# Shaping a minibinder against a Pelagibacter lysozyme

The target is lysozyme from Candidatus Pelagibacter sp. TMED64, or possibly one domain of it: MNRDLVELIKEDEGCRLDMYKDTVNVWTIGYGHNLEEGIDQETAEFILSRDLEKHASELDRHKPKWRELPDNVQLVVLSMQFNMGWNRFSKFVKFWEAIENRSWAEAGRQMENSKWWNQVKTRGPKLRKILEESVEI

We start from this 75-residue minibinder: MSRLDPSGMSDAELLALLRAMARRRPRSGDPAEIEEFLAVHREYVRRAIEGGDDVRALIAAFYFYNAVRRWREAQ

Predicted starting complex, target first:
């Protein structure tokens, strides 16, 4: 992208970080992006990457040793954090105790013993299998 | 440089490449390495979505996040 063009557009469009209706009543965000047209796959994946980074930062603040866990456990923990947010995930006290003790079978039992388990249908059992089996992902 | 064609690879080959690329510490900002990873990742995600396989999608997202993090750390 030509750098001069990018800067001109930024100056002309401004940046709104929350969803808003423009002057012709079209849902818009950012530097004039038309939300009613949707987004493409690459944009969705970039947004996902940013959201995962945000949730991983929450884990860094509250459970900094989570990055020392095996990759399969990190995946499960980050997925649960992404799904629930820290306010809900912090209440999984017995789950976190099991994780910190590296008791994967107990952590899996605590996943099942949760309201979250009933809400995520088939995702819960799949994540539990990944966590308990120490499967190389 | 040479371009991968992920569409001709098996699911197992794609996963092995994703894992290897996500674990490798690339030289800072190498466009060819980034493009190769994105091509492999895009095809794996496409197959995950087509097959309704949310675990595959989670694995792909995890490797994507880790690859981006490592690329930024290499800066």
């Amino acid at each position: 992208m030509n750098r001069d063009l990018v800067e001109l557009i930024k100056e002309d469009e401004g940046c709104r970080l929350d969803m808003y209706k423009d002057t012709v009543n079209v849902w818009t965000i950012g530097y004039g992006h038309n939300l009613e047209e949707g987004i493409d796959q690459e944009t969705a994946e970039f947004i996902l990457s940013r959201d995962l980074e945000k949730h991983a930062s929450e884990l860094d603040r509250h459970k900094p040793k989570w990055r020392e866990l095996p990759d399969n456990v990190q995946l499960v923990v980050l997925s649960m954090q992404f799904n629930m947010g820290w306010n809900r995930f912090s209440k999984f006290v017995k789950f976190w105790e099991a994780i910190e003790n590296r008791s994967w079978a107990e952590a899996g039992r605590q996943m099942e013993n949760s309201k979250w388990w009933n809400q995520v249908k088939t995702r819960g059992p799949k994540l539990r299998k990944i966590l308990e089996e120490s499967v190389e992902i | 440089m040479s371009r991968l064609d992920p569409s001709g690879m098996s699911d197992a080959e794609l996963l092995a490449l994703l894992r290897a690329m996500a674990r490798r510490r690339p030289r800072s900002g190498d466009p060819a390495e980034i493009e190769e990873f994105l091509a492999v990742h895009r095809e794996y995600v496409r197959r995950a979505i087509e097959g309704g396989d949310d675990v595959r999608a989670l694995i792909a997202a995890f490797y994507f996040y880790n690859a981006v993090r490592r690329w930024r750390e290499a800066q």

The site is built from the target's helices. It offers nonpolar side chains, including Leu48, Leu52, Leu75, Leu78 and Phe82, alongside acidic Glu45, Glu53 and Asp71 and basic Arg67, Arg123 and Lys126.

All structures and binding effects here are computed rather than measured, and could be mistaken. Each round mutates the template, our best design so far. Initially that is the starting design, which cannot be placed reliably on the target.

## Round 1: Arg19Ala/Tyr63Lys

Can you tell me whether Arg19Ala/Tyr63Lys makes this a weaker binder? Yes, it is predicted to be weaker, so we keep the template.

The binder loses a positive charge in helix 1 and trades an aromatic ring for a positive charge in helix 3. Neither design has a dependable placement, so contacts cannot explain the result, and we cannot blame either mutation alone.

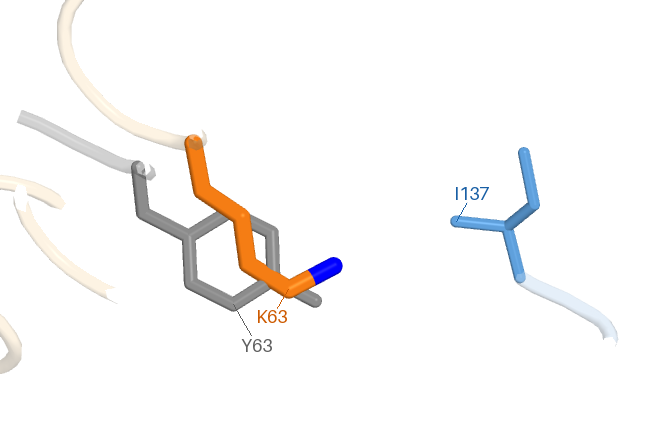
Tyr63Lys is shown with target Ile137, with the old side chain gray, the new one orange and the target residue blue. The close-ups each come from a single predicted structure, whose polar contacts are dashed; the text follows the consensus of the predictions, so the two can differ.

## Round 2: Ala57Phe

Is Ala57Phe likely to harm binding? No, it is predicted to be about neutral, and the template stays.

A methyl group in binder helix 3 becomes a large aromatic side chain. With the binder's position uncertain before and after, we cannot say what the ring meets.

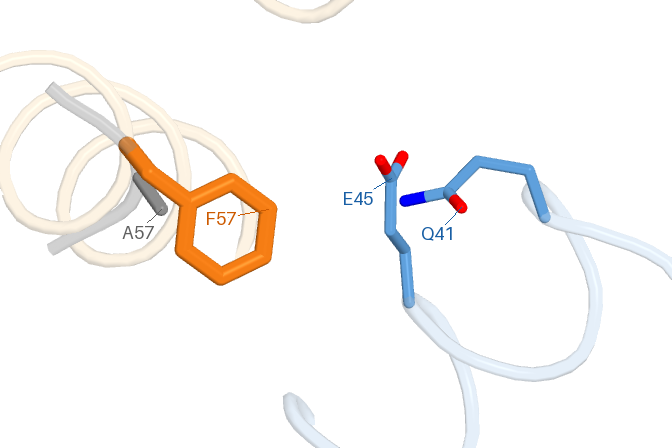
Ala57Phe is shown with target Gln41 and Glu45.

## Round 3: Phe62Met

Does Phe62Met enhance binding? No, it reduces predicted binding, and we leave it behind.

This helix 3 position stays nonpolar but exchanges a rigid ring for a flexible chain. Perhaps the ring packs better, although neither design docks convincingly enough to show it.

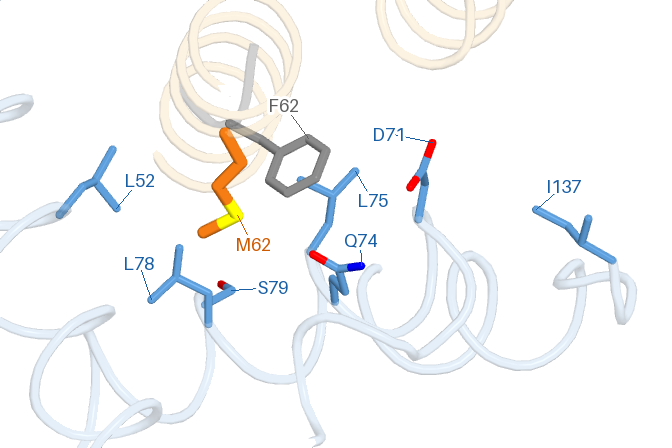
Phe62Met is shown with target residues including Gln74, Leu75 and Leu78.

## Round 4: Val45Ser

Could you tell me whether Val45Ser improves affinity? Yes, predicted affinity improves, and this becomes the template.

We now have a credible model of the complex, in which Ser45, on binder helix 2, just grazes target Glu45. A small hydroxyl plausibly suits that carboxylate better than valine's greasy branches, though so light a contact may not explain the whole gain.

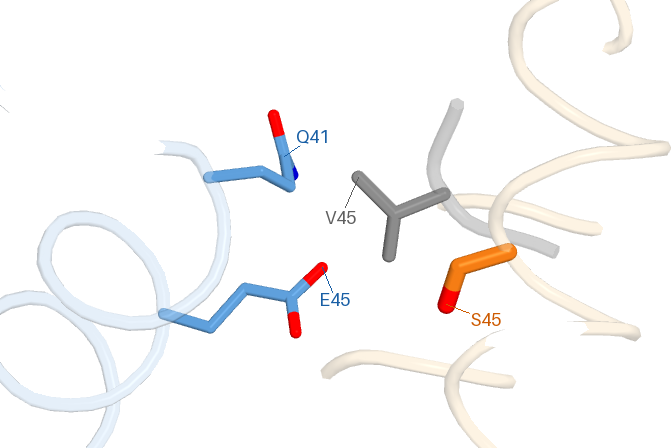
Val45Ser is shown with target Gln41 and Glu45.

## Round 5: Arg69Met

What does Arg69Met do to the interaction? It loosens the predicted interaction greatly, so Arg69 stays.

In the template, this helix 3 arginine lies near target Arg67, and you might expect that removing a like charge would help. Yet with methionine the binder no longer finds a reliable position. Arginine may supply polar interactions that outweigh the repulsion, but the contact we see does not explain the loss.

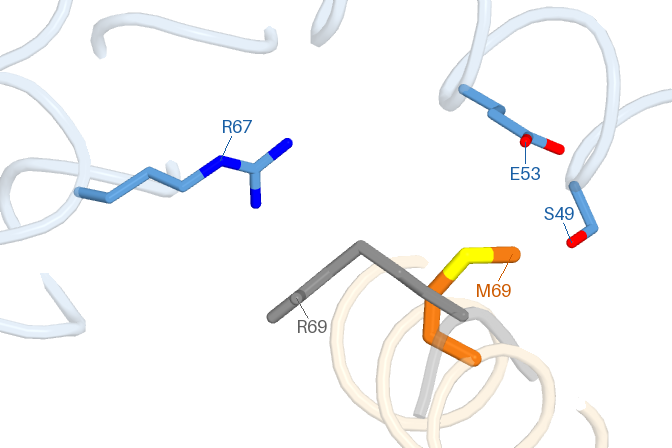
Arg69Met is shown with target Ser49, Glu53 and Arg67.

## Round 6: Leu58Phe

Would you say Leu58Phe makes this a weaker binder? It is predicted to be stronger, in fact, and joins the template.

Leucine at this helix 3 position rests against target Leu127. Phenylalanine instead nestles among target Leu52, Leu78, Ser79 and Phe82, a largely nonpolar patch that a broad ring probably fills well.

The whole binder shifts too. Its Phe62 gains target Leu78, its Val55 meets target Arg123, and its Asp53 replaces its Asp54 in a salt bridge to target Lys126. Binder Arg19 and Ile59 let go of target Ile137.

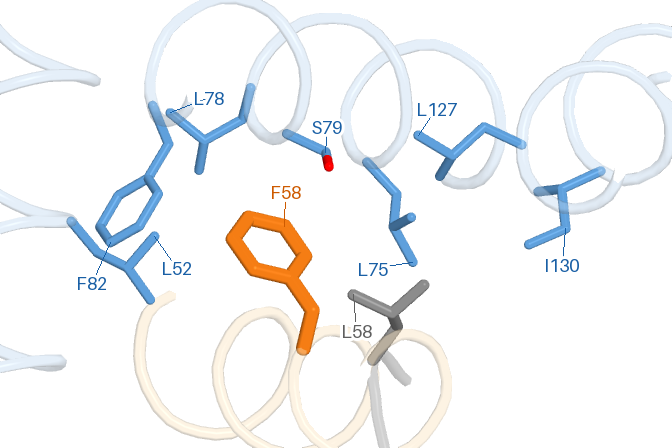
Leu58Phe is shown with target residues including Leu52, Leu78, Ser79, Phe82 and Leu127.

## Round 7: Val68Lys

Is Val68Lys likely to be harmful? No, it is computed to be roughly neutral, and the template is unchanged.

Valine here in binder helix 3 makes no lasting contact with the target. Lysine reaches out to form a hydrogen bond with target Ser49 and a salt bridge with target Glu53. The cost of shedding water and restraining a flexible chain may cancel what those bonds offer.

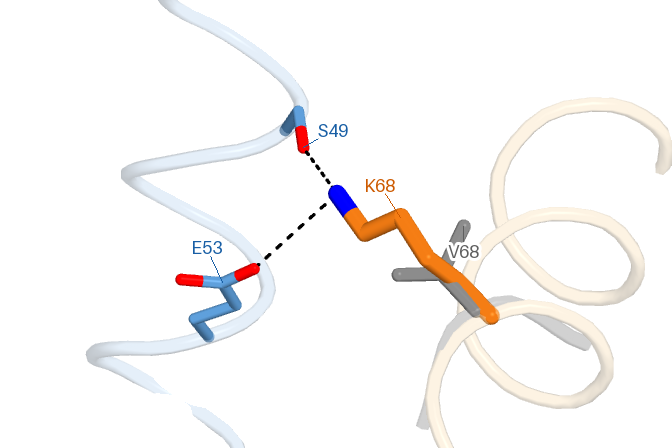
Val68Lys is shown with target Ser49 and Glu53.

## Round 8: Phe58Ser

Does the Phe58Ser variant enhance binding? No, modelled binding falls, and we keep phenylalanine.

Where the ring lay against target Leu52, Leu78, Ser79 and Phe82, serine only brushes target Leu75 and Ser79, presumably leaving the patch unfilled. The binder moves, losing contacts from its Ile49, Asp53 and Val55. New ones, including a salt bridge from binder Arg42 to target Glu45, apparently do not compensate.

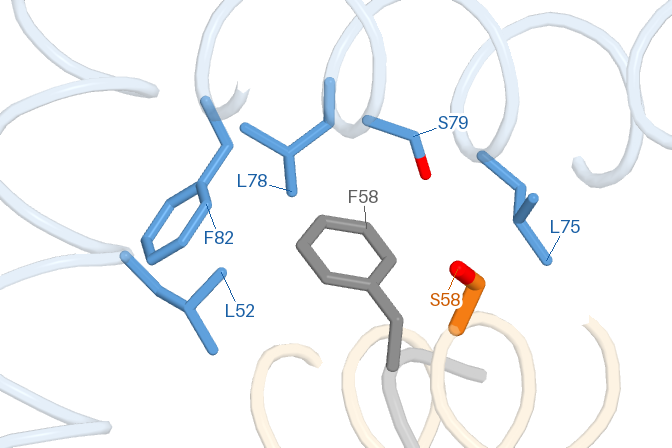
Phe58Ser is shown with target Leu52, Leu75, Leu78, Ser79 and Phe82.

## Round 9: Asn66Leu/Val68Lys

Who can tell me whether Asn66Leu/Val68Lys improves affinity? Yes, computed affinity improves, and both helix 3 mutations enter the template.

Binder Asn66 lightly contacts target Gln74, and leucine lightly contacts both that residue and target Asp71. Binder Lys68 adds a hydrogen bond to target Ser49 that valine could not make. Since Val68Lys alone was neutral on the same template, Leu66 seems to make the difference, either itself or together with lysine. Its contacts are slim, so leucine's greater preference for helices may contribute.

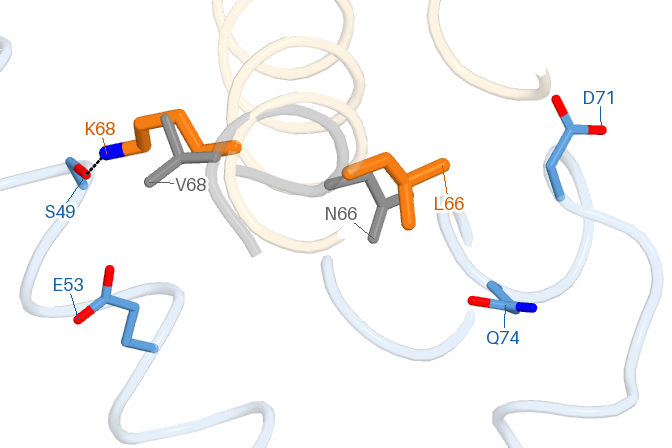
Asn66Leu/Val68Lys is shown with target Ser49, Glu53, Asp71 and Gln74.

## Round 10: Phe58Gln

What would you say Phe58Gln does to the interaction? It loosens the modelled interaction drastically and is discarded.

Glutamine is longer than serine, but it brings a polar amide to the place where the ring met the target's leucines and Phe82. The binder can no longer be placed with confidence, suggesting that length cannot substitute for nonpolar surface.

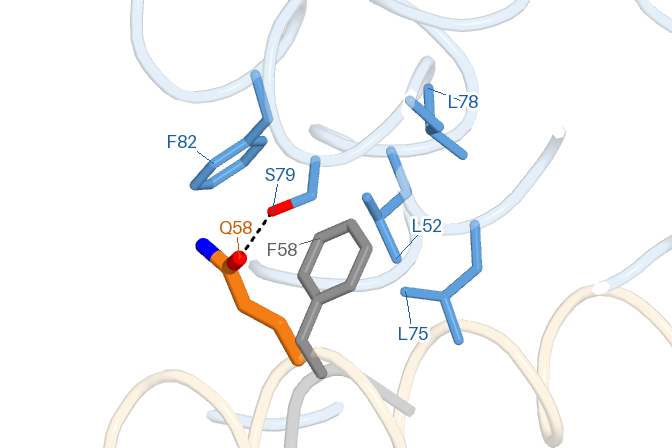
Phe58Gln is shown with target Leu52, Leu75, Leu78, Ser79 and Phe82.

## Round 11: Tyr65Glu

Might Tyr65Glu make this a weaker binder? Not weaker, just about equivalent in the prediction, so the template keeps Tyr65.

This helix 3 tyrosine lies against target Glu53 and Ala56 and hydrogen-bonds to target Arg67. Glutamate instead touches target Leu52 and hydrogen-bonds to target Ser49, while approaching the like charge of target Glu53. Binder Asp54 also loses its salt bridge to target Arg123. The gains and losses seem to balance.

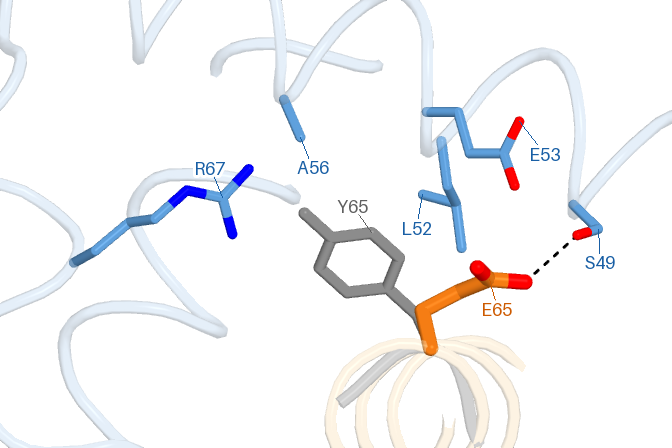
Tyr65Glu is shown with target Ser49, Leu52, Glu53, Ala56 and Arg67.

## Round 12: Phe58His

Is Phe58His likely to harm binding? Yes, it is predicted to be very harmful, and Phe58 remains.

Histidine preserves a flat aromatic ring, yet the binder loses its well-defined position. The smaller, more polar imidazole is probably a poor partner for target Leu52, Leu78 and Phe82. Taken with leucine, serine and glutamine, this suggests that the position needs bulk and hydrophobicity together.

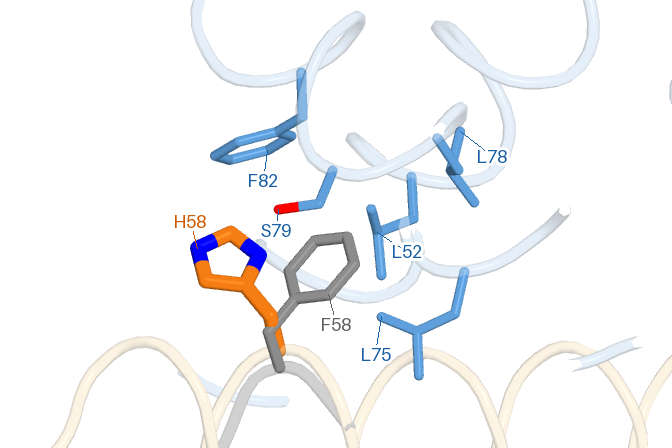
Phe58His is shown with target Leu52, Leu75, Leu78, Ser79 and Phe82.

## Round 13: Tyr63Val

Does Tyr63Val enhance binding? No, it reduces computed binding, so we retain tyrosine.

From binder helix 3, Tyr63 hydrogen-bonds to target Asp71. Valine has neither the reach nor the hydroxyl, and merely skims target Ile137. Binder Phe62 also loses touch with target Asp71, while binder Arg19 picks up target Ile137. The lost contacts around the aspartate are a plausible cause.

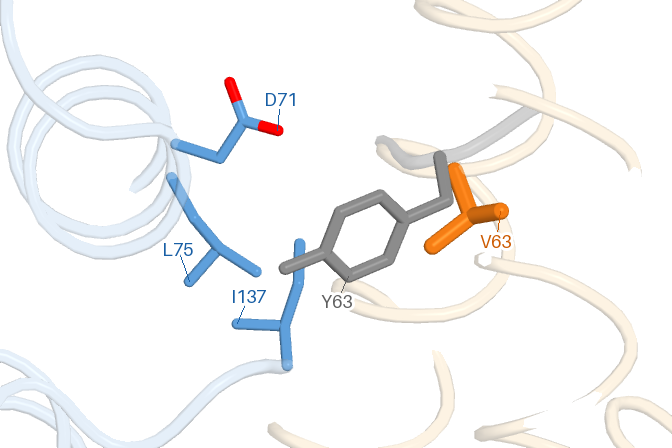
Tyr63Val is shown with target Asp71, Leu75 and Ile137.

## Round 14: Arg25Val

Would someone tell me whether Arg25Val improves affinity? Yes, predicted affinity rises, and we carry Val25 forward.

Neither side chain at this helix 1 position makes a persistent contact with the target. Elsewhere, binder Tyr65 settles against target Trp66 and Leu78 while giving up its hydrogen bond to target Arg67, and binder Leu66 presses on target Asp71. The salt bridge from binder Asp53 to target Lys126 drops out. The effect is presumably indirect, and the contacts do not reveal how it arises.

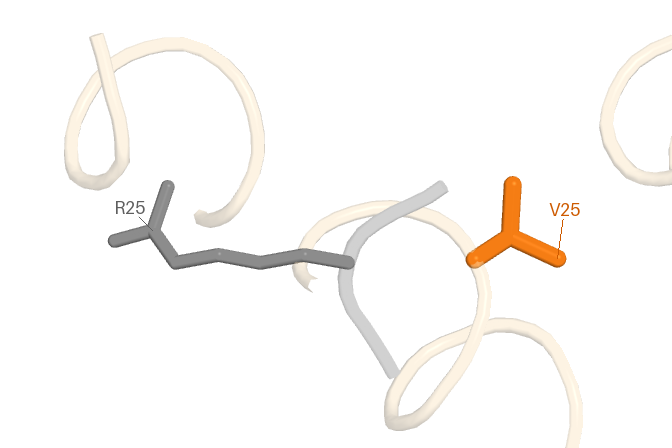
Arg25Val is shown with no target residue near enough to draw.

## Round 15: Ile49Leu

What does Ile49Leu do to the interaction? Nothing notable; the predicted interaction holds, and the template keeps isoleucine.

Both isomers lean on target Gln41 from binder helix 2. They offer similar nonpolar bulk, and this contact seems indifferent to where the chain branches.

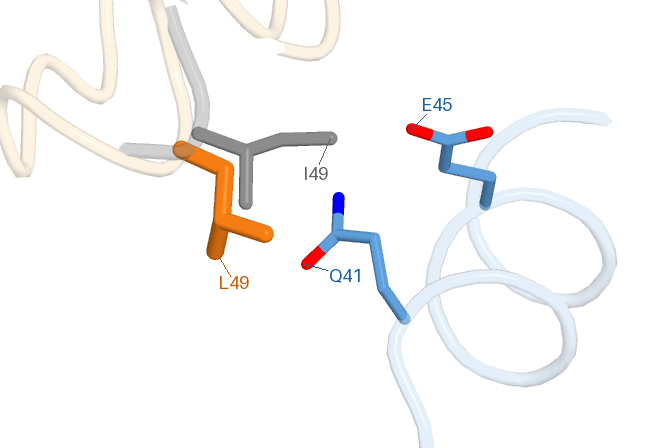
Ile49Leu is shown with target Gln41 and Glu45.

## Round 16: Ala57Phe/Ala61Gly

Do you suppose Ala57Phe/Ala61Gly makes this a weaker binder? It is predicted to be stronger, in fact, and both mutations are kept.

These positions lie one turn apart on binder helix 3. Ala57 scarcely reaches target Leu48, whereas phenylalanine spreads across target Ala44, Glu45 and Leu48. Binder Ala61 rests on that same leucine, while glycine only grazes it and target Leu52. In binder helix 2, His41 gains contact with target Glu45, and Arg42 gains a backbone hydrogen bond to target Gln41.

Glycine may make room for the ring to settle. However, Ala57Phe was neutral in round 2 on a different template, and Ala61Gly is untested alone, so we cannot divide the credit.

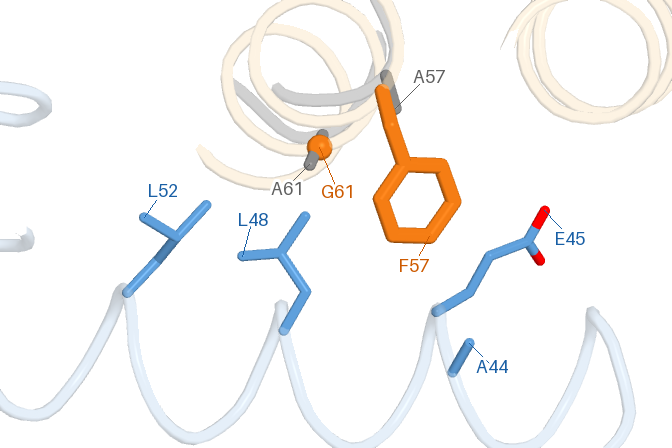
Ala57Phe/Ala61Gly is shown with target Ala44, Glu45, Leu48 and Leu52.

## What this target wants from a binder

The best design overall is this one: MSRLDPSGMSDAELLALLRAMARRVPRSGDPAEIEEFLAVHREYSRRAIEGGDDVRFFIAGFYFYLAKRRWREAQ

It carries Arg25Val/Val45Ser/Ala57Phe/Leu58Phe/Ala61Gly/Asn66Leu/Val68Lys. It is predicted to bind far better than the starting design, with a confidently modelled interface.

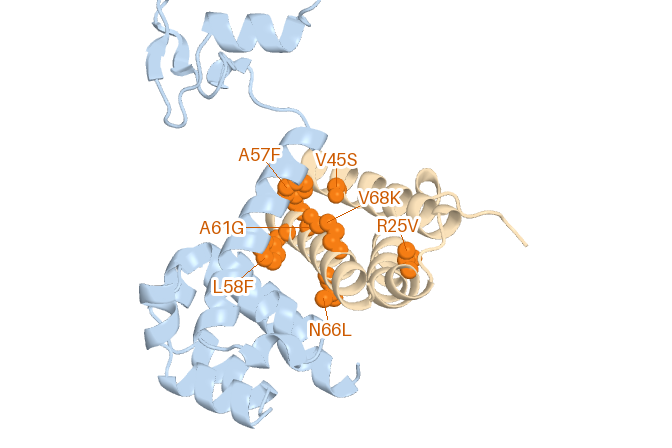
The final complex is shown with the target pale blue, the binder pale orange and the side chains that differ from the start as orange spheres.

The predictions favor a nonpolar center on binder helix 3. The clearest preference is for phenylalanine at binder position 58, against target Leu52, Leu75, Leu78, Ser79 and Phe82. Binder Ile59 and Phe62 extend that packing over target Leu75, and binder Phe57, favored together with Gly61, covers target Leu48.

Around this center, the predictions favor polar side chains with reach. In the final model, binder Tyr63 lies on target Leu75 and hydrogen-bonds to target Asn72, while binder Arg69 hydrogen-bonds to target Gln74. Binder Arg23 and Arg70 pair with target Asp71, and binder Arg72 with target Glu53. Binder Asp53, Asp54 and Glu73 pair with target Lys126, Arg123 and Arg67, respectively, although no round mutates these salt-bridging residues.

The predictions also favor a small hydroxyl at binder position 45, which ends up hydrogen-bonded to target Glu45, as well as binder Leu66 with Lys68 and, away from the interface, Val25. Binder positions 49 and 65 tolerate the substitutions tried.

They argue against small or polar residues at binder position 58, valine at 63, and methionine at 69 or, less certainly, at 62. They also caution against judging by charge alone, since a new salt bridge can leave predicted binding unchanged, and removing an apparent repulsion can weaken it greatly.